Side-chain swaps in a nanobody designed against a MerR family regulator

The target is a MerR family transcriptional regulator from Gammaproteobacteria, or possibly one domain of it: MLSRLISRAIIVASLFLSCSSFAAEYDENTVWIDVRPARDFRKGHIEGAINIFHGDIGHKIFQSITDVFKEVHIYDGNNGTFAGLSLEMLMEMGFQEVINEGGYESLLIKLGLSDN

The starting nanobody (VHH), numbered straight along its chain rather than by an antibody scheme: QVQLVESGGGLVQAGGSLRLSCAVSGRTSSIEYAGWFRQAPGKEREFVATIRWSKGSPLYADSVKGRFTISRDTAKNMVFLQMNSLKIEDTALYYCAVALLRYDDSNPYPTAKWYWGQGTQVTVSS

The predicted pose of the binder on its target:
């Protein structure tokens, strides 16, 4: 837990000093999935996230991720409802740890990346 | 909290068949999913098949569709994998697994807790 927070802080600090961009927490065992429509993803997303529309999770996930032991973080475009449905599908497919991060805007605030 | 014991692995010629079995014991009343996964030497553990415990609805990896069939017996707490038309690339350690839902006060959505057996070796020879 602490090592992930330290990693996030280091990455954010480095990007903040060199150029104003944020990257998703990079851990070789962690992956981020944006389940919004591709149009919303192109307008802005957590850097490094993979875009798979929530309706396509069961169909497309193994084209992107084959290791069900990866820690998966999912967010959607609102309040985490579609991320929750995607989480249920991933659990059925054997993913060991899937975390619903809620909506994109709330996630930006939580990560200190809000335009506000 | 659950224990899983696989059996039925072994050596088989390409084109042959094997049936894997898995006995699940312990706290089995809340199983949501069961499945089979495999790991070949030098590769990641990969999804093979899962089944919803109550409905019996299966999901398969593309590489095994039409050749493998997952099933379960909810009365006996057993999970099975019928493997037909075996290929050399099916050689792997095969793990049985079951998922129980985990609820955490800090998370409004349940997550799966998967429990694993020790695996049974399947070796396909030419």
């Amino acid at each position: 837990m602490l090592s992930r927070l330290i990693s996030r802080a280091i990455i954010v600090a480095s990007l903040f000093l060199s150029c104003s961009s944020f990257a998703a927490e990079y851990d070789e065992n962690t992956v981020w999935i944006d389940v919004r429509p591709a149009r919303d993803f192109r307008k802005g997303h957590i850097e490094g996230a993979i875009n798979i529309f929530h309706g396509d999770i069961g169909h497309k996930i193994f084209q992107s991720i084959t290791d069900v032991f990866k820690e998966v973080h999912i967010y959607d475009g609102n309040n985490g409802t579609f991320a929750g449905l995607s989480l249920e599908m991933l659990m059925e497919m054997g993913f060991q740890e899937v975390i619903n991060e809620g909506g994109y805007e709330s996630l930006l605030i939580k990560l200190g990346l809000s335009d506000n | 909290q659950v224990q899983l014991v696989e059996s039925g692995g072994g050596l088989v010629q390409a084109g042959g068949s094997l049936r894997l079995s898995c006995a699940v014991s312990g706290r089995t009343s809340s199983i949501e999913y069961a499945g089979w996964f495999r790991q070949a030497p030098g590769k990641e553990r990969e999804f093979v098949a899962t089944i919803r415990w109550s409905k019996g609805s299966p999901l398969y990896a593309d590489s095994v569709k039409g050749r493998f069939t997952i099933s379960r017996d909810t009365a006996k707490n057993m999970v099975f994998l019928q493997m037909n038309s075996l290929k050399i690339e099916d050689t792997a350690l095969y793990y049985c697994a079951v998922a129980l839902l985990r609820y955490d006060d800090s998370n409004p959505y349940p997550t799966a807790k998967w429990y694993w057996g020790q695996g049974t070796q399947v070796t396909v020879s030419s």

Every structure and effect described here is predicted, and none rests on a measurement.

1. The binder's A112 lies in CDR3, and its partners are unknown because the starting design cannot be placed reliably on the target. What happens to binding in the A112->I mutant? It is predicted to go down. The mutant's placement is also uncertain, so no contact explains why the bulkier side chain fares worse. The starting design remains the best design so far.

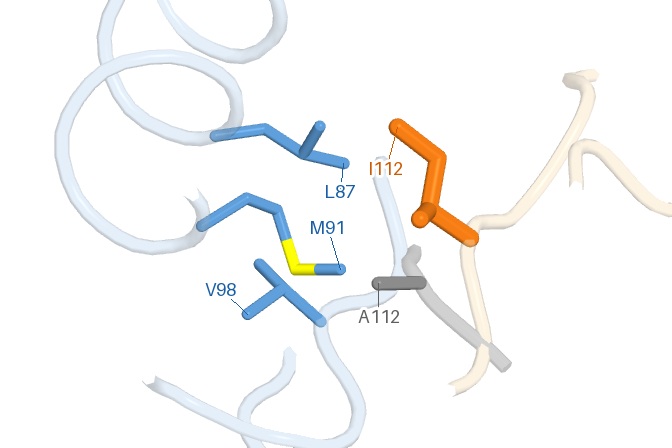
A112->I near target L87, M91 and V98, with the old binder laid onto the new pose, the old side chain in gray, the new one in orange and target residues in blue. Only one of the repeated predictions is pictured each time, with dashes for its possible hydrogen bonds; the discussion ignores those that don't recur across predictions.

2. Suppose L100->Q were present, at another CDR3 position whose partners cannot be assigned. Would this nanobody become a poorer binder of the target? No, it is predicted to be a better one. The binder now settles into a definite pose, although its Q100 makes no consistent contact with the target. The benefit may be indirect, with a polar amide suiting the loop's shape or exposure to water better than leucine does. The swap is carried forward.

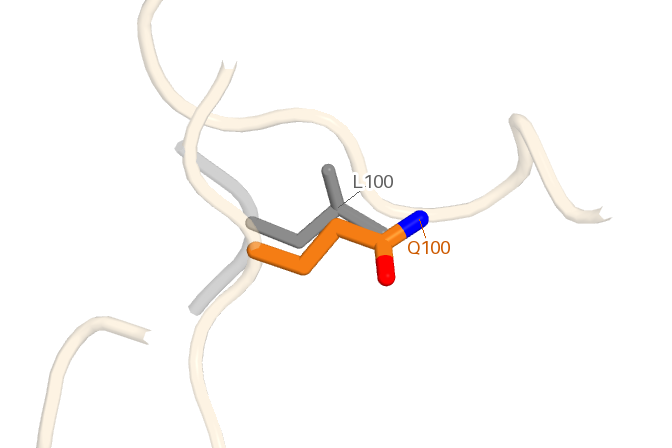
L100->Q in the binder, with no target residue near enough to be drawn.

3. In the best design so far, the binder's L59 in CDR2 rests against target E92 and M93, while its P110 in CDR3 only grazes target L87 and M91. Does L59->S + P110->K hurt binding? Yes, predicted binding suffers badly. The mutant has no dependable placement on the target. Serine may give up useful nonpolar packing, and lysine may loosen a loop that proline stiffens, but this mutant cannot separate the two effects. Neither swap is kept.

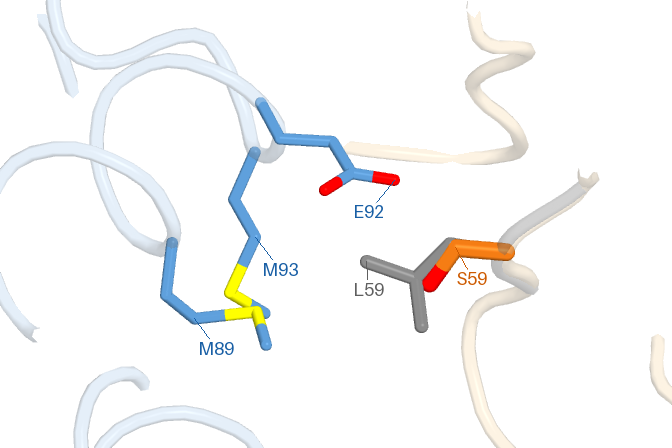
L59->S beside target M89, E92 and M93, with the mutant laid onto the earlier design's pose.

4. The binder's T50, in CDR2, forms a hydrogen bond with the backbone of target E92. Does T50->I bring about stronger binding than that of the best design so far? No, modelled binding weakens sharply, and the pose becomes uncertain. Isoleucine is branched like threonine but has no hydroxyl, so it probably leaves the target's backbone without a polar partner here. Threonine stays.

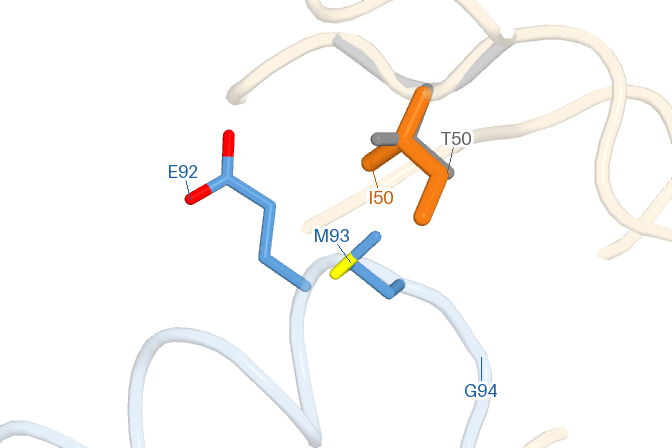
T50->I beside target E92, M93 and G94, with the mutant superimposed on the earlier design's pose.

5. The binder's Y33 in CDR1 lies against the target's helical M91 and E92, and its Y109 in CDR3 lies against the target's strand residue N100. If the budget covers only mutants that improve binding, does Y33->R + Y109->S qualify? It doesn't; predicted binding falls a long way, and no clear pose remains. Removing two aromatic rings plausibly strips packing from two parts of the interface at once, though the share of each swap is unknown. Both are dropped.

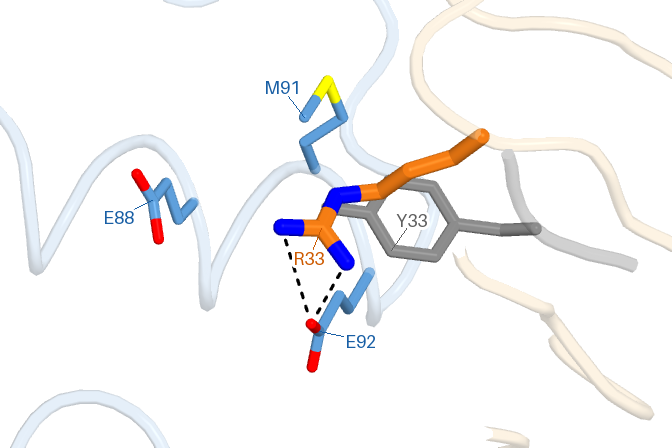
Y33->R with target E88, M91 and E92.

6. What happens to binding in the T50->K mutant, which replaces the CDR2 threonine that hydrogen-bonds to the backbone of target E92? It is expected to stay about where it is. The binder's K50 also bonds to that backbone, which suggests that a hydrogen-bond donor matters more here than shape, given how isoleucine fares. Elsewhere, binder F37 loses its contact with target G94, and binder L59 its contact with target E92. Binder E44 also ceases to sit near the like-charged target D67, which may offset those losses. With no clear gain, T50 is retained.

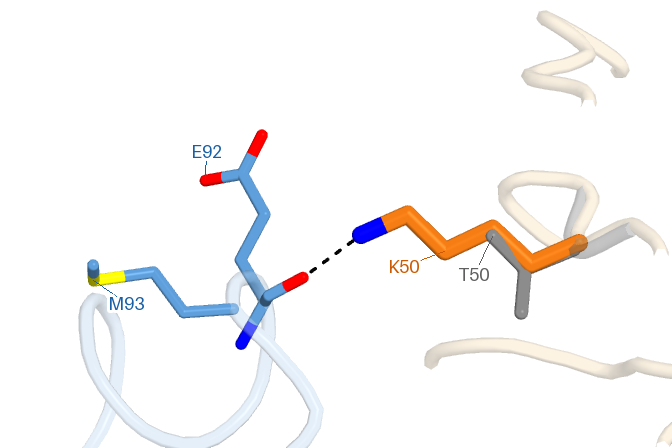
T50->K with target E92 and M93, the old binder laid onto the new pose.

7. Suppose Y109->F were present, taking the hydroxyl off the CDR3 ring that leans on target N100. Would this nanobody become a poorer binder? Yes, a poorer one in the prediction. Its position on the target is no longer well defined. Phenylalanine keeps the ring, so tyrosine's extra reach or polarity seems to count, although no hydrogen bond from binder Y109 to the target is seen to support that idea. The swap is set aside.

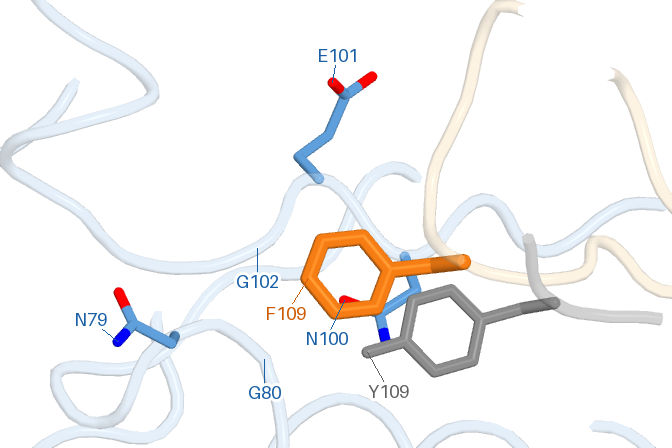
Y109->F among target N79, G80, N100, E101 and G102.

8. Does Y109->W, which puts a double ring in place of that same tyrosine against target N100, hurt binding? No, it is predicted to help. The binder's W109 still meets target N100 and also spreads over G80, G84 and L87. Glycines leave the backbone exposed, and a broad, flat indole probably covers such a surface better than a single ring can. Elsewhere, binder F37 gains a contact with target V68, while target M91 loses its packing with binder L101 and its backbone hydrogen bond with binder W114. Y109->W joins L100->Q in the best design so far.

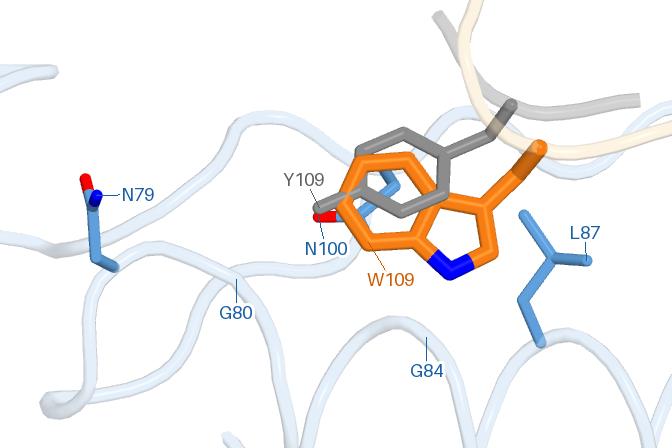
Y109->W among target N79, G80, G84, L87 and N100.

9. The binder's small A112 in CDR3 now sits against target M91. Does A112->L bring about stronger binding than that of the best design so far? No, computed binding is much weaker, and the binder cannot be placed with any certainty. Leucine is nonpolar like alanine, so size or shape is the likelier problem. Limited room beside the target's helix would also fit the earlier result with isoleucine. The swap is not kept.

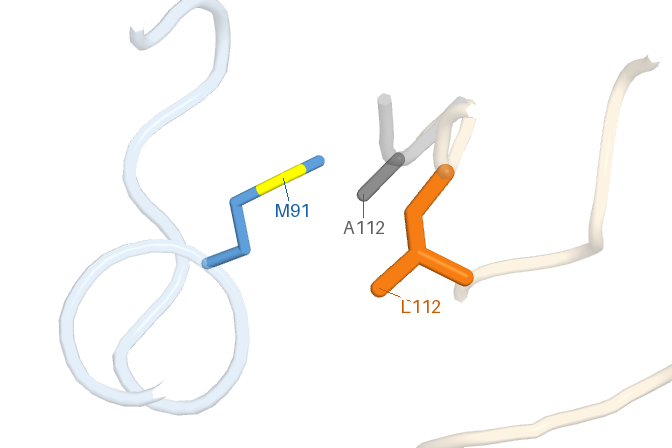
A112->L next to target M91.

10. Y33->R on its own replaces the CDR1 ring lying against target M91 and E92. Does it qualify for a budget reserved for improved binding? It doesn't; predicted binding drops steeply, leaving no trustworthy pose. This swap is therefore harmful even with an aromatic residue at binder position 109. Arginine might seem a natural partner for target E92, but the position appears to need nonpolar packing more than an opposite charge. The best design so far is unchanged.

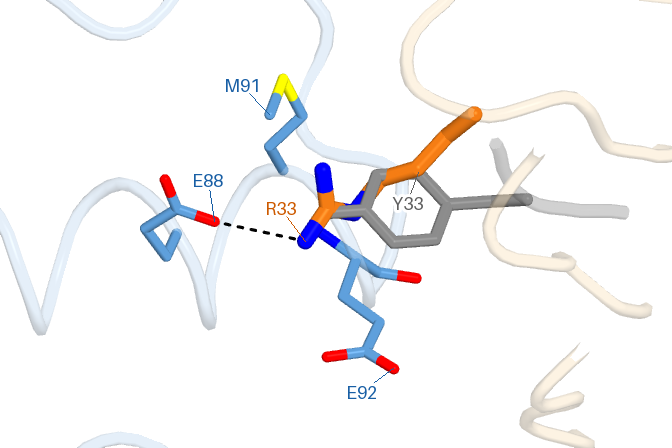
Y33->R as a single swap, with target E88, M91 and E92.

11. The binder's P110 in CDR3 makes only glancing contact with target L87 and M91. What happens to binding in the P110->T mutant? It is predicted to go far down, and the pose is no longer reliable. Such faint contacts hardly explain so large a loss. Proline restricts the backbone, so it may be holding CDR3 in a shape that presents the neighbouring W109 to the target. Proline stays.

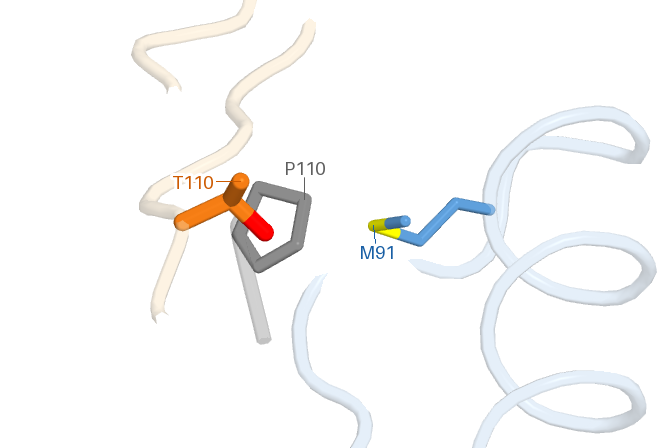
P110->T near target M91, with the mutant laid onto the earlier design's pose.

12. Suppose Y33->V + A112->V were present, changing both the CDR1 tyrosine against target M91 and E92 and the CDR3 alanine against target M91. Would this nanobody become a poorer binder? No, it is modelled as a better one. The pose shifts, with binder V33 still touching target M91 and E92 and binder V112 reaching target L87 as well as M91. The binder's E32, A99 and L101 all come into contact with target M91, while binder E44 stops touching target D67 and binder W109 leaves target G84. Two compact nonpolar side chains may let the loops close more snugly around the methionine, but neither swap can be credited alone. Both are carried forward.

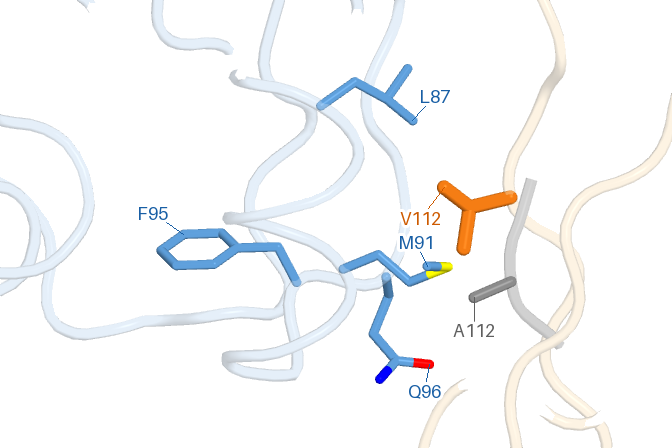
A112->V with target L87, M91, F95 and Q96.

13. The binder's E32 in CDR1 now touches target M91. Does reversing its charge with E32->R hurt binding? No, the prediction is that it helps. The binder's R32 keeps the contact with target M91 and adds salt bridges to target E88 and E92. Those glutamates lie about one helical turn apart, and a long, positive side chain probably suits them much better than another acid does. The swap becomes part of the best design so far.

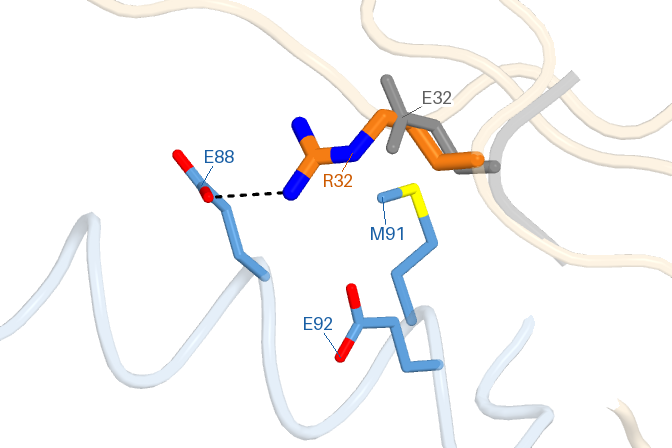
E32->R with target E88, M91 and E92.

14. The binder's V33 in CDR1 nestles against target M91 and E92. Does V33->S bring about stronger binding than that of the best design so far? No, predicted binding weakens greatly. The binder's S33 still touches target E92 and forms a hydrogen bond to its backbone, and binder T50 gains a contact with target M93. However, the serine does not pack against target M91. The new polar bond apparently cannot make up for lost nonpolar cover on the methionine, so valine is retained.

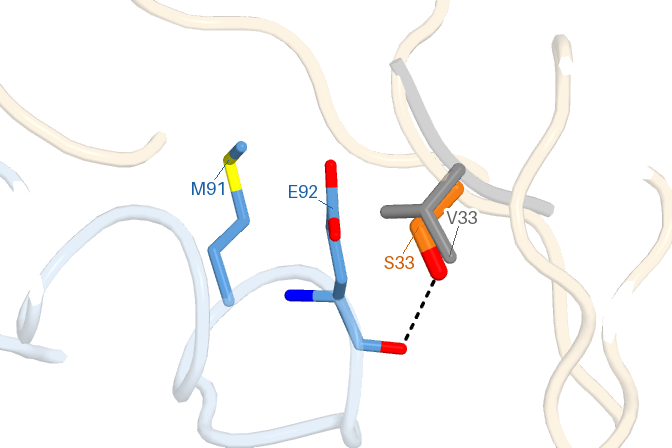
V33->S with target M91 and E92.

15. The binder's P110 in CDR3 now just brushes target L87. With a budget only for mutants that bind better, does P110->D qualify? It doesn't; computed binding goes down by a wide margin. The binder's D110 makes only faint contact with target L87 and N100, and binder V112 picks up target V98, but binder R32 loses its salt bridge to target E92. As with threonine, losing proline's hold on the loop is a plausible cause, and a negative charge facing an acidic target may add to the cost. The swap is dropped.

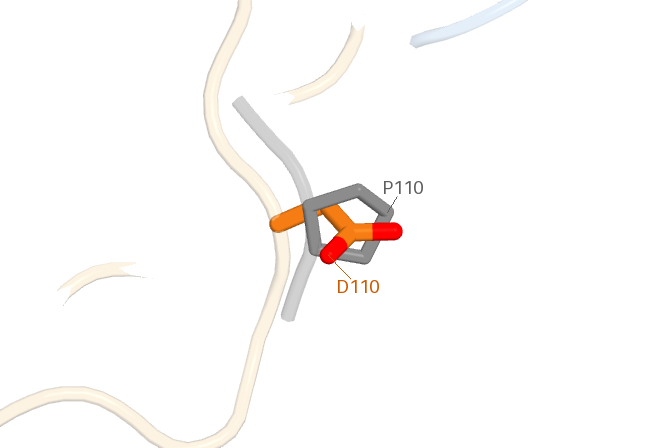
P110->D in the binder, with no target residue close enough to be shown.

The best design overall carries E32->R + Y33->V + L100->Q + Y109->W + A112->V. It is predicted to bind far better than the starting design, and its interface is modelled with confidence.

Its sequence is: QVQLVESGGGLVQAGGSLRLSCAVSGRTSSIRVAGWFRQAPGKEREFVATIRWSKGSPLYADSVKGRFTISRDTAKNMVFLQMNSLKIEDTALYYCAVAQLRYDDSNPWPTVKWYWGQGTQVTVSS

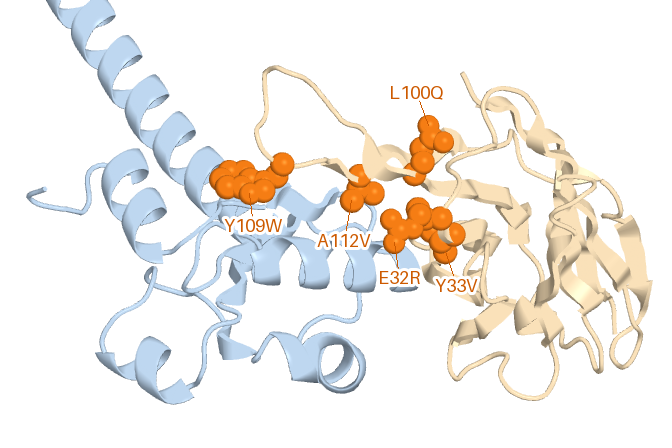
The whole final complex, with the target in pale blue, the binder in pale orange and the side chains that differ from the start as orange spheres.

What does this target want from a binder? The predictions favor a close nonpolar fit around target M91, supplied by binder V33, A99, L101 and V112, with valine at 33 and 112 supported as a pair. Beside that patch they favor positive charge: binder R32 pairs with target E88 and E92, and binder R52 also pairs with E92. Binder position 50 appears to need a hydrogen-bond donor for the backbone of target E92, and threonine and lysine serve about equally well.

At binder position 109 the predictions favor tryptophan, which in the final complex covers target G80, N100, E101 and G102 and hydrogen-bonds to the backbone of N79. Binder L59 meets target F62 and M93, and the framework residues F37, R45 and F47 lie against the target loop bearing V68 and F69. Binder W114 and W116 add packing and hydrogen bonds along target G94 to Q96. The binder's Q100 and P110 are also favored despite little or no contact, perhaps because they shape CDR3.

The predictions argue against arginine or serine at binder position 33, isoleucine at 50, phenylalanine at 109, leucine or isoleucine at 112, and giving up the proline at 110. An added charge or hydrogen bond looks most promising where it leaves the packing around target M91 intact.